The target is a DUF3081 domain-containing protein from a BD1-7 clade bacterium; the sequence used may cover just one domain. Its site spans a helix bearing both hydrophobic and basic side chains, several strands, and nearby loops.

Target sequence: MDSRIDIKQALRVYNKVITHGTKHTGDLGHDYTLAGLTAWSDADGYTLMLEDKDAKLTVYFHNKYNVDFHNNFALDQFLEHMDKIDKTDF

The starting design, an 85-residue minibinder: SVVFLDEMTIAERIAFLEEQLAAVERAIAAGGRGAPGVIIYIEDEDLEPDIPNPFYLGDLPLRGLRRNRDNLRRLIRILRRRRRQ

Predicted complex (target, then binder):
């Protein structure tokens, strides 16, 4: 279960969201939203976040990650969402 | 763009990173505008613990760009040392 995230896929999806998504700018920074996925980073770009209604993926140093989700169904939905975006040409 | 360095030779990695360093230095000189917009993935288990991976060279505050500049210099130095060995 703890190896269910493909980091390279996550980075491909993150890139699609920041490239093709809608930018939203606030006082603390900005984020991008594409097809129900939201992407943002910390001020240094050391931590990358990717979130939908079901889960939040955080990517850290050394390609470590954490996923916040309420249950396994939500995680399954999030993974399916990422795979769908990864396979879509925008 | 996203760039996976593990698909490159050491010489290619150094050349690419030097190009990104120059772009980051230009963005800093311009007050933080014109960042490269690149995500860099490094699959290298031998890297020191405090080298960022992934690197995000996007639309960051000036402080973040300066930290990325310093870390890119460190990474390039490490790779140059390895190439000479």
């Amino acid at each position: 279960m703890d190896s269910r995230i493909d980091i390279k896929q996550a980075l491909r999806v993150y890139n699609k969201v920041i490239t093709h998504g809608t930018k939203h700018t606030g006082d603390l920074g900005h984020d991008y939203t594409l097809a129900g996925l939201t992407a943002w980073s910390d001020a240094d770009g050391y931590t990358l976040m990717l979130e939908d209604k079901d889960a939040k993926l955080t990517v850290y140093f050394h390609n470590k990650y954490n996923v916040d989700f309420h249950n396994n169904f939500a995680l399954d939905q999030f993974l399916e969402h990422m795979d769908k975006i990864d396979k879509t040409d925008f | 763009s996203v760039v996976f360095l593990d698909e490159m030779t050491i010489a290619e990695r150094i050349a690419f990173l030097e190009e990104q360093l120059a772009a980051v230095e230009r963005a800093i000189a311009a007050g933080g505008r014109g960042a490269p917009g690149v995500i860099i993935y490094i699959e290298d288990e031998d890297l020191e613990p405090d080298i960022p991976n992934p690197f995000y060279l996007g639309d960051l505050p000036l402080r973040g760009l300066r930290r990325n500049r310093d870390n890119l210099r460190r990474l390039i130095r490490i790779l140059r040392r390895r190439r000479r060995q």

All structures and binding outcomes here come from computation, not from measurement.

At the start, binder V2, F4, I39 and Y41 lie against the target helix, around its K8, L11 and N15. A long binder loop pairs its backbone with target H62 and N63, then sets binder Y56 among target I18, S41, G45 and L48. The binder's second helix meets target D44 and Y46. Every substitution is in the binder.

Trial 1. Binder I42 hydrogen-bonds through its backbone to target N63, and binder N53 pairs backbone to backbone with target H62 and N63. What does I42G/N53F do?

Result: The design is predicted to bind better, and both substitutions are carried forward. The backbone bonds persist, and binder R67 gains contact with target Y46. Neither new residue adds a side-chain contact, so the benefit may lie in loop shape, and it cannot be assigned to either alone.

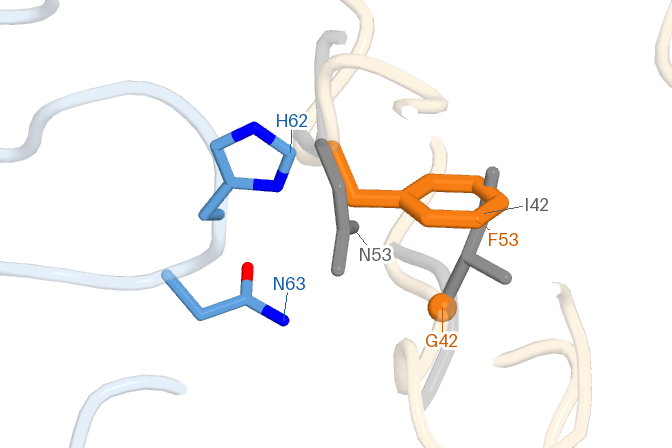
I42G/N53F beside target H62 and N63, with old side chains gray, new ones orange and target residues blue. Dashes in these pictures mark polar contacts in a single prediction; the discussion ignores those that don't recur across predictions.

Trial 2. Binder E7 forms a salt bridge with target K8, while binder Y56 nestles among target I18, S41, G45 and L48. How does E7D/Y56G fare?

Result: The modelled interface deteriorates sharply. The shorter D7 has no lasting contact, and G56 only grazes target G45. Removing the ring probably leaves a hydrophobic patch uncovered, though the lost charge pair may also matter.

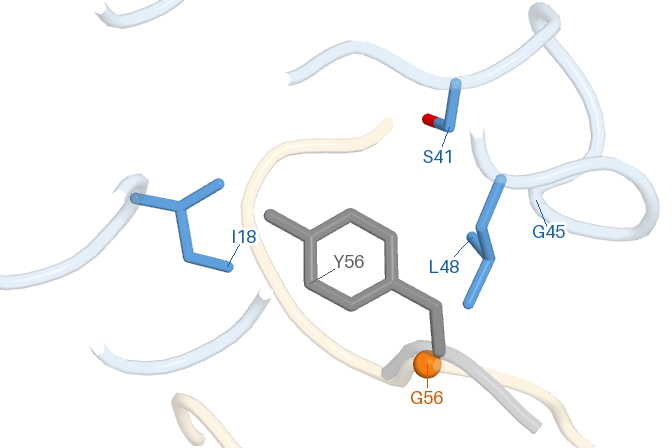
Y56G among target I18, S41, G45 and L48.

Trial 3. In the binder's second helix, G64 skims target A43 and D44, and binder R67 lies against target Y46 while forming a salt bridge with target D44. What follows from G64F/R67S?

Result: The calculation disfavors the pair. F64 settles against target A43 and D44, but S67 loses the salt bridge and hardly reaches target Y46. Although binder F55 and N68 now contact that tyrosine, the new interactions apparently do not make up for those lost.

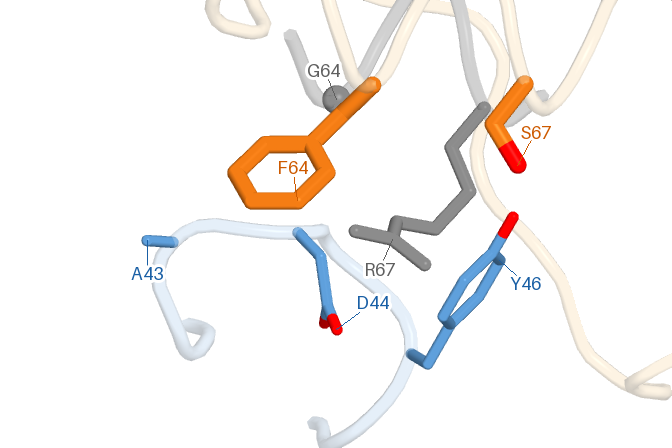
G64F/R67S with target A43, D44 and Y46.

Trial 4. The binder's own D44 hydrogen-bonds to target H62. Binder D59, also in a loop, makes a salt bridge with target K23 and a hydrogen bond to target H30. What happens with D44P/D59A?

Result: Predicted binding is far worse. P44 rests against target H62 without the hydrogen bond, and A59 holds no steady contact. Both positions give up polar interactions, and either loss could be responsible.

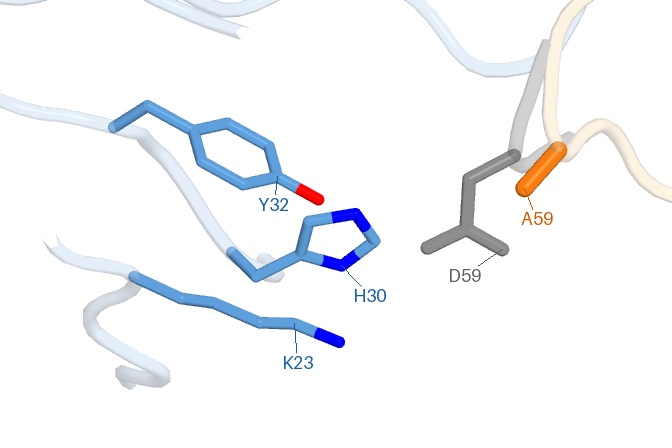
D59A with target K23, H30 and Y32.

Trial 5. Binder I51 only brushes target H62, and binder D59 engages target K23 and H30. Where does I51L/D59E leave the design?

Result: Predicted binding is essentially unchanged, and the substitutions are not kept. L51 remains peripheral, while E59 preserves the salt bridge to target K23 and leans on target H30. This spot seems to accept an acid of either length.

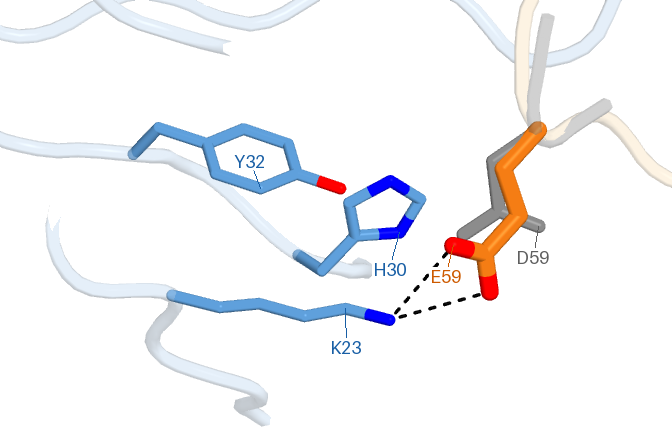
D59E with target K23, H30 and Y32.

Trial 6. On the binder's first strand, F4 lies across target K8 and R12, and in the long loop F53 makes the backbone bonds to target H62 and N63. What is the effect of F4M/F53Y?

Result: The variant is predicted to bind worse. M4 retains target K8, but both it and binder V2 lose target R12, and Y53 keeps only the bond to target H62. A flat ring may cover the long stems of lysine and arginine better than methionine does, though the reduced backbone pairing could contribute too.

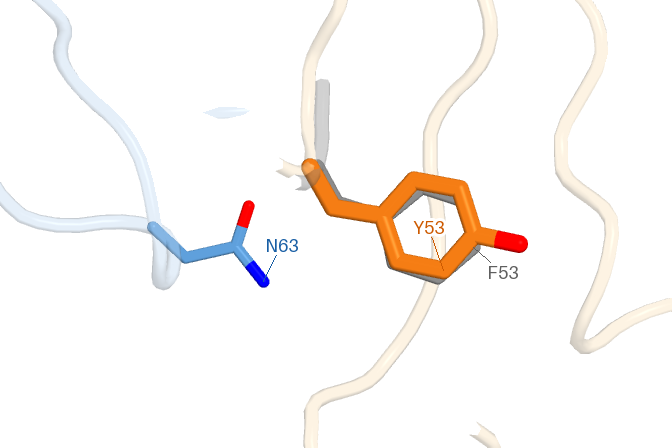
F53Y beside target N63.

Trial 7. Binder Y56 sits among target I18, S41, G45 and L48, and binder D59 reaches target K23 and H30. How does the interface respond to Y56F/D59A?

Result: The calculation strongly disfavors it. F56 keeps only target I18, and A59 again has no stable partner. The tyrosine hydroxyl may help seat the ring, but its effect cannot be separated from that of losing the acid.

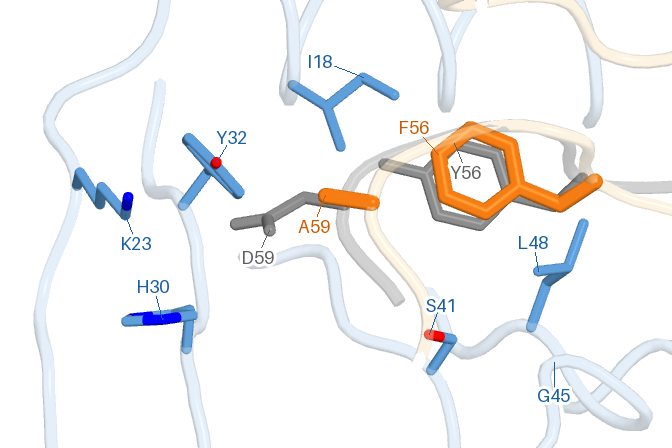
Y56F/D59A with target I18, K23, H30, Y32, S41, G45 and L48.

Trial 8. With binder F4 covering target K8 and R12, and binder F53 paired with target H62 and N63, what comes of F4M/F53I?

Result: The modelled interface deteriorates. M4 again loses target R12. I53 gives up the backbone pairing and only grazes target Y46, while binder G42 loses its bond to target N63 and binder P52 and P54 pick up target Y46. Isoleucine, branched close to the backbone, may shift how the loop lies.

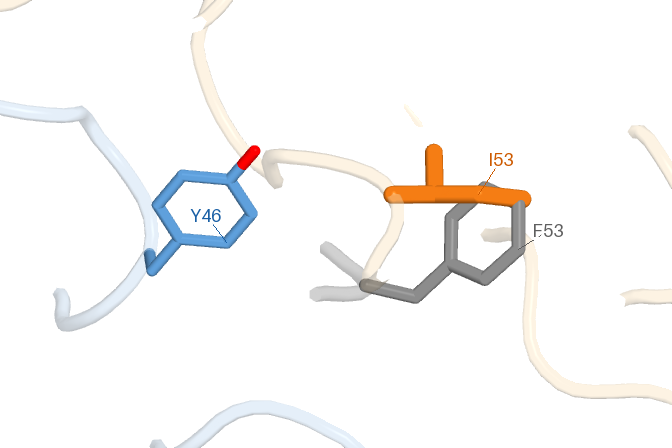
F53I near target Y46, with the old binder laid onto the new pose.

Trial 9. Binder F53 pairs with target H62 and N63, and its neighbor P54 presses against target L11 and V59. What about F53R/P54A?

Result: This design is predicted to bind worse. Both new residues make backbone bonds to target F61 in place of the earlier contacts. Proline probably supplies both a hydrophobic surface and a restraint that keeps the loop in register, although the arginine may also drive the shift.

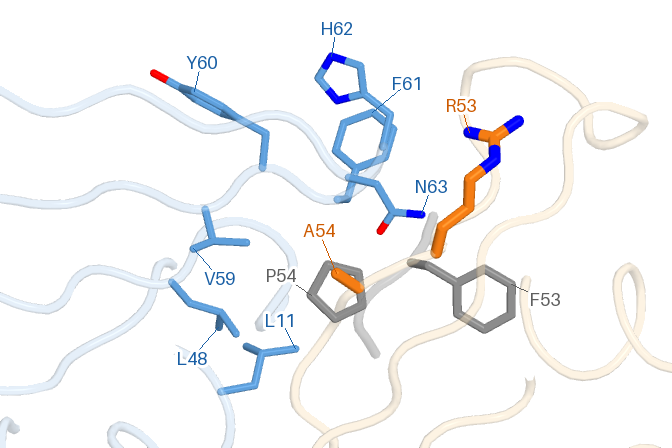
F53R/P54A with target L11, L48, V59, Y60, F61, H62 and N63.

Trial 10. Binder D6 forms a salt bridge with target K8, and Y41, on the binder's second strand, spans target I7, K8, L11 and N63. How does D6Q/Y41Q compare with the best design so far?

Result: It is heavily disfavored by the calculation. Q6 scarcely meets target K8. Q41 keeps target L11 and hydrogen-bonds to target N63, but binder G42 and F53 lose their bonds to that asparagine. Glutamine seems a poor replacement for the charge, the broad aromatic face, or both.

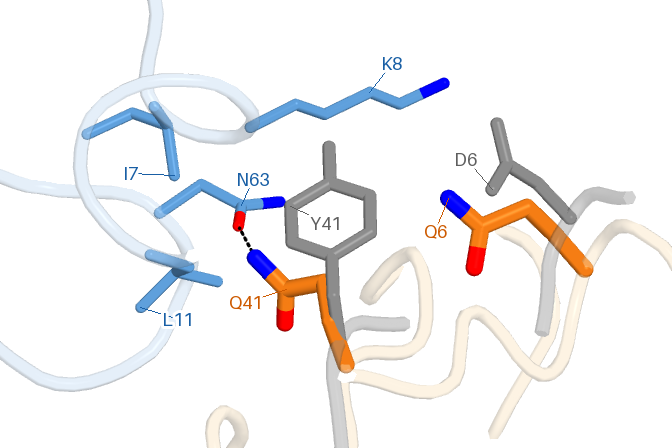
D6Q/Y41Q with target I7, K8, L11 and N63.

Trial 11. Binder F4 rests on target K8 and R12, and binder P61, in the long loop, on target A43. What does F4D/P61M bring?

Result: The modelled interface deteriorates greatly. D4 forms a salt bridge with target K8, but binder D6 loses its own, and the first strand lets go of target R12. M61 only brushes target L28 and A43. The added acid appears to trade one charge pair for another at the expense of packing, and the methionine may add to the cost.

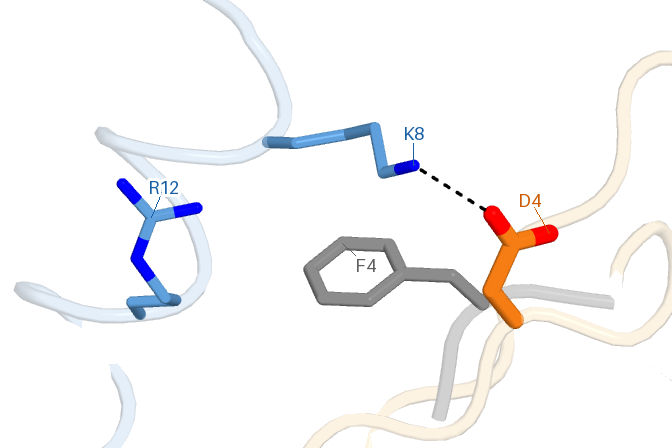
F4D beside target K8 and R12.

Trial 12. Binder D6 pairs with the charge of target K8, and binder Y56 contacts target I18, S41, G45 and L48. What is the outcome of D6N/Y56F?

Result: Binding is predicted to be much worse. The neutral N6 hardly touches target K8, although binder E43 now bridges to that lysine. F56 again retains only target I18. Seeing this with binder D59 intact strengthens the inference that the hydroxyl matters, without isolating it.

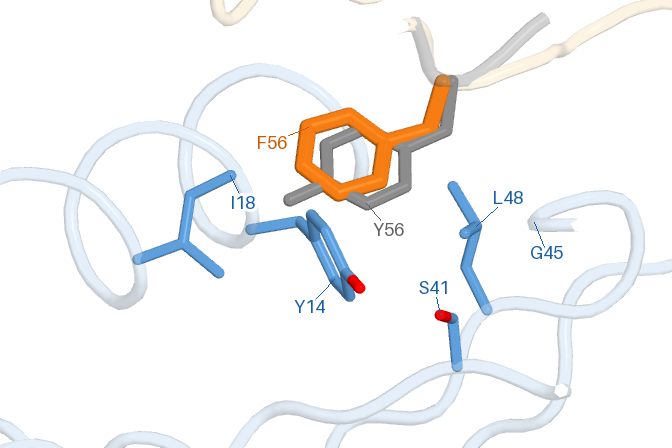
Y56F among target Y14, I18, S41, G45 and L48.

Trial 13. Binder S1 bonds through its backbone to target N15, and binder R67 contacts target Y46 and forms a salt bridge with target D44. How does S1W/R67K turn out?

Result: The pair is disfavored by the calculation. Both positions keep their interactions, and binder N68 even adds a hydrogen bond to the backbone of target D44. The contacts do not explain this decline.

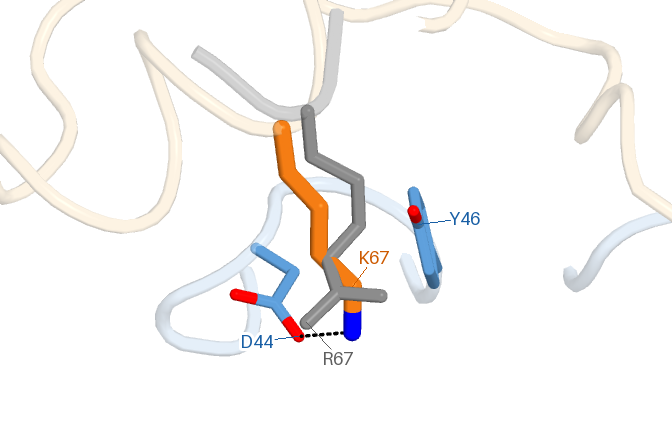
R67K beside target D44 and Y46.

Trial 14. Binder E7 makes a salt bridge with target K8, and binder P61 sits against target A43. What happens with E7K/P61L?

Result: The design is predicted to bind far worse. L61 still contacts target A43, but K7 finds no steady partner and binder V2 loses target R12. A positive charge near this basic helix is a plausible cause, though leucine may also alter the loop.

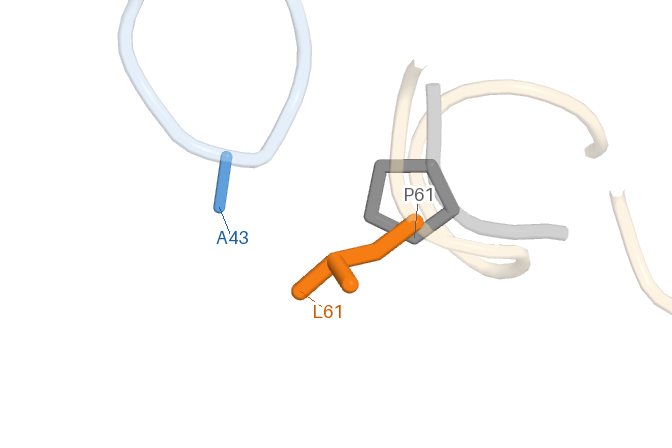
P61L beside target A43.

Trial 15. Binder P61 rests against target A43, and N71, in the binder's second helix, now only grazes target Y46. What does P61T/N71H do?

Result: The modelled interface improves, and this becomes the best design so far, with both substitutions carried forward. T61 stays against target A43, hydrogen-bonds to its backbone and also bonds to target D44, while H71 has no lasting contact. Binder D59 trades its bridge to target K23 for a hydrogen bond to target Y32. Threonine offers a backbone NH and a hydroxyl, both absent from proline, which may explain the gain, but it is not tested alone.

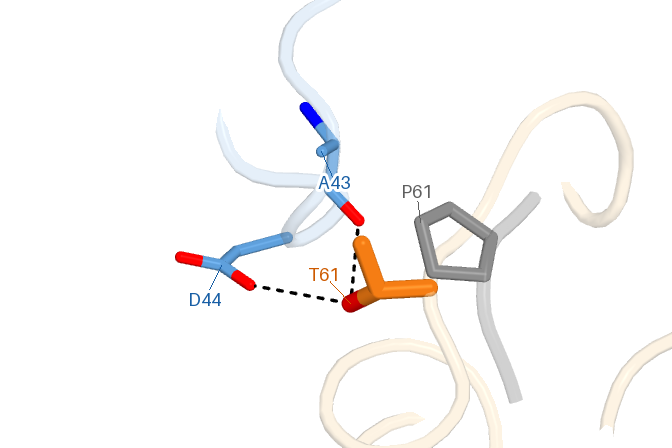
P61T beside target A43 and D44.

Trial 16. Binder I51 lightly touches target H62, and binder F53 still pairs with target H62 and N63. How does I51V/F53Q fare?

Result: The calculation disfavors it by a wide margin. V51 has no stable contact, yet Q53 keeps the backbone pairing. Farther along, binder Y56 loses target Y14 and S41, and binder T61 loses a hydrogen bond to target A43. The effect may travel through the loop, since the local contacts explain little.

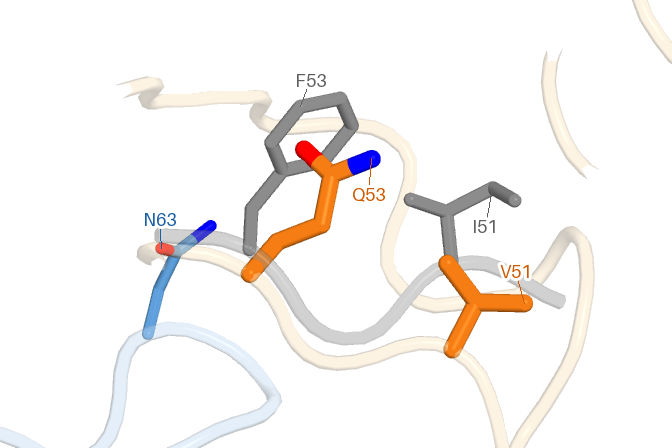
I51V/F53Q near target N63.

The best design overall comes from trial 15. It carries I42G/N53F/P61T/N71H and is predicted to bind better than the start, with a confidently modelled interface.

Final sequence: SVVFLDEMTIAERIAFLEEQLAAVERAIAAGGRGAPGVIIYGEDEDLEPDIPFPFYLGDLTLRGLRRNRDHLRRLIRILRRRRRQ

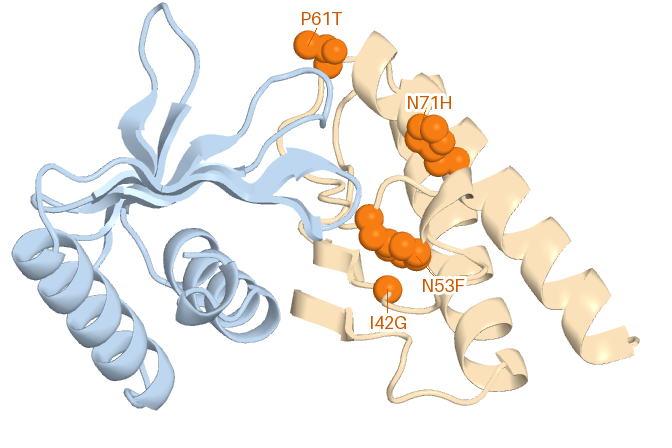
The final complex, with the target pale blue, the binder pale orange and side chains that differ from the start as orange spheres.

What, then, does this target want from a binder? Since the substitutions come in pairs, preferences at single positions are inferences. Along the target helix, the predictions favor hydrophobic cover with acids alongside: binder F4 over target K8 and R12, binder I39 and Y41 around target L11, and binder D6 and E7 near the charge of target K8. At target H62 and N63, they favor backbone hydrogen bonds from binder G42 and F53, with binder P54 against target L11 and V59.

Farther along the binder, they favor tyrosine at 56 against target I18 and L48, an acid at 59 near target H30 and Y32, a small hydrogen-bond donor such as threonine at 61 facing target A43 and D44, and arginine at 67 beside target Y46. They disfavor designs that remove the binder's rings at 4, 41 or 54, strip the hydroxyl from 56, neutralize or reverse the interface acids, or replace phenylalanine at 53, even when its backbone bonds survive.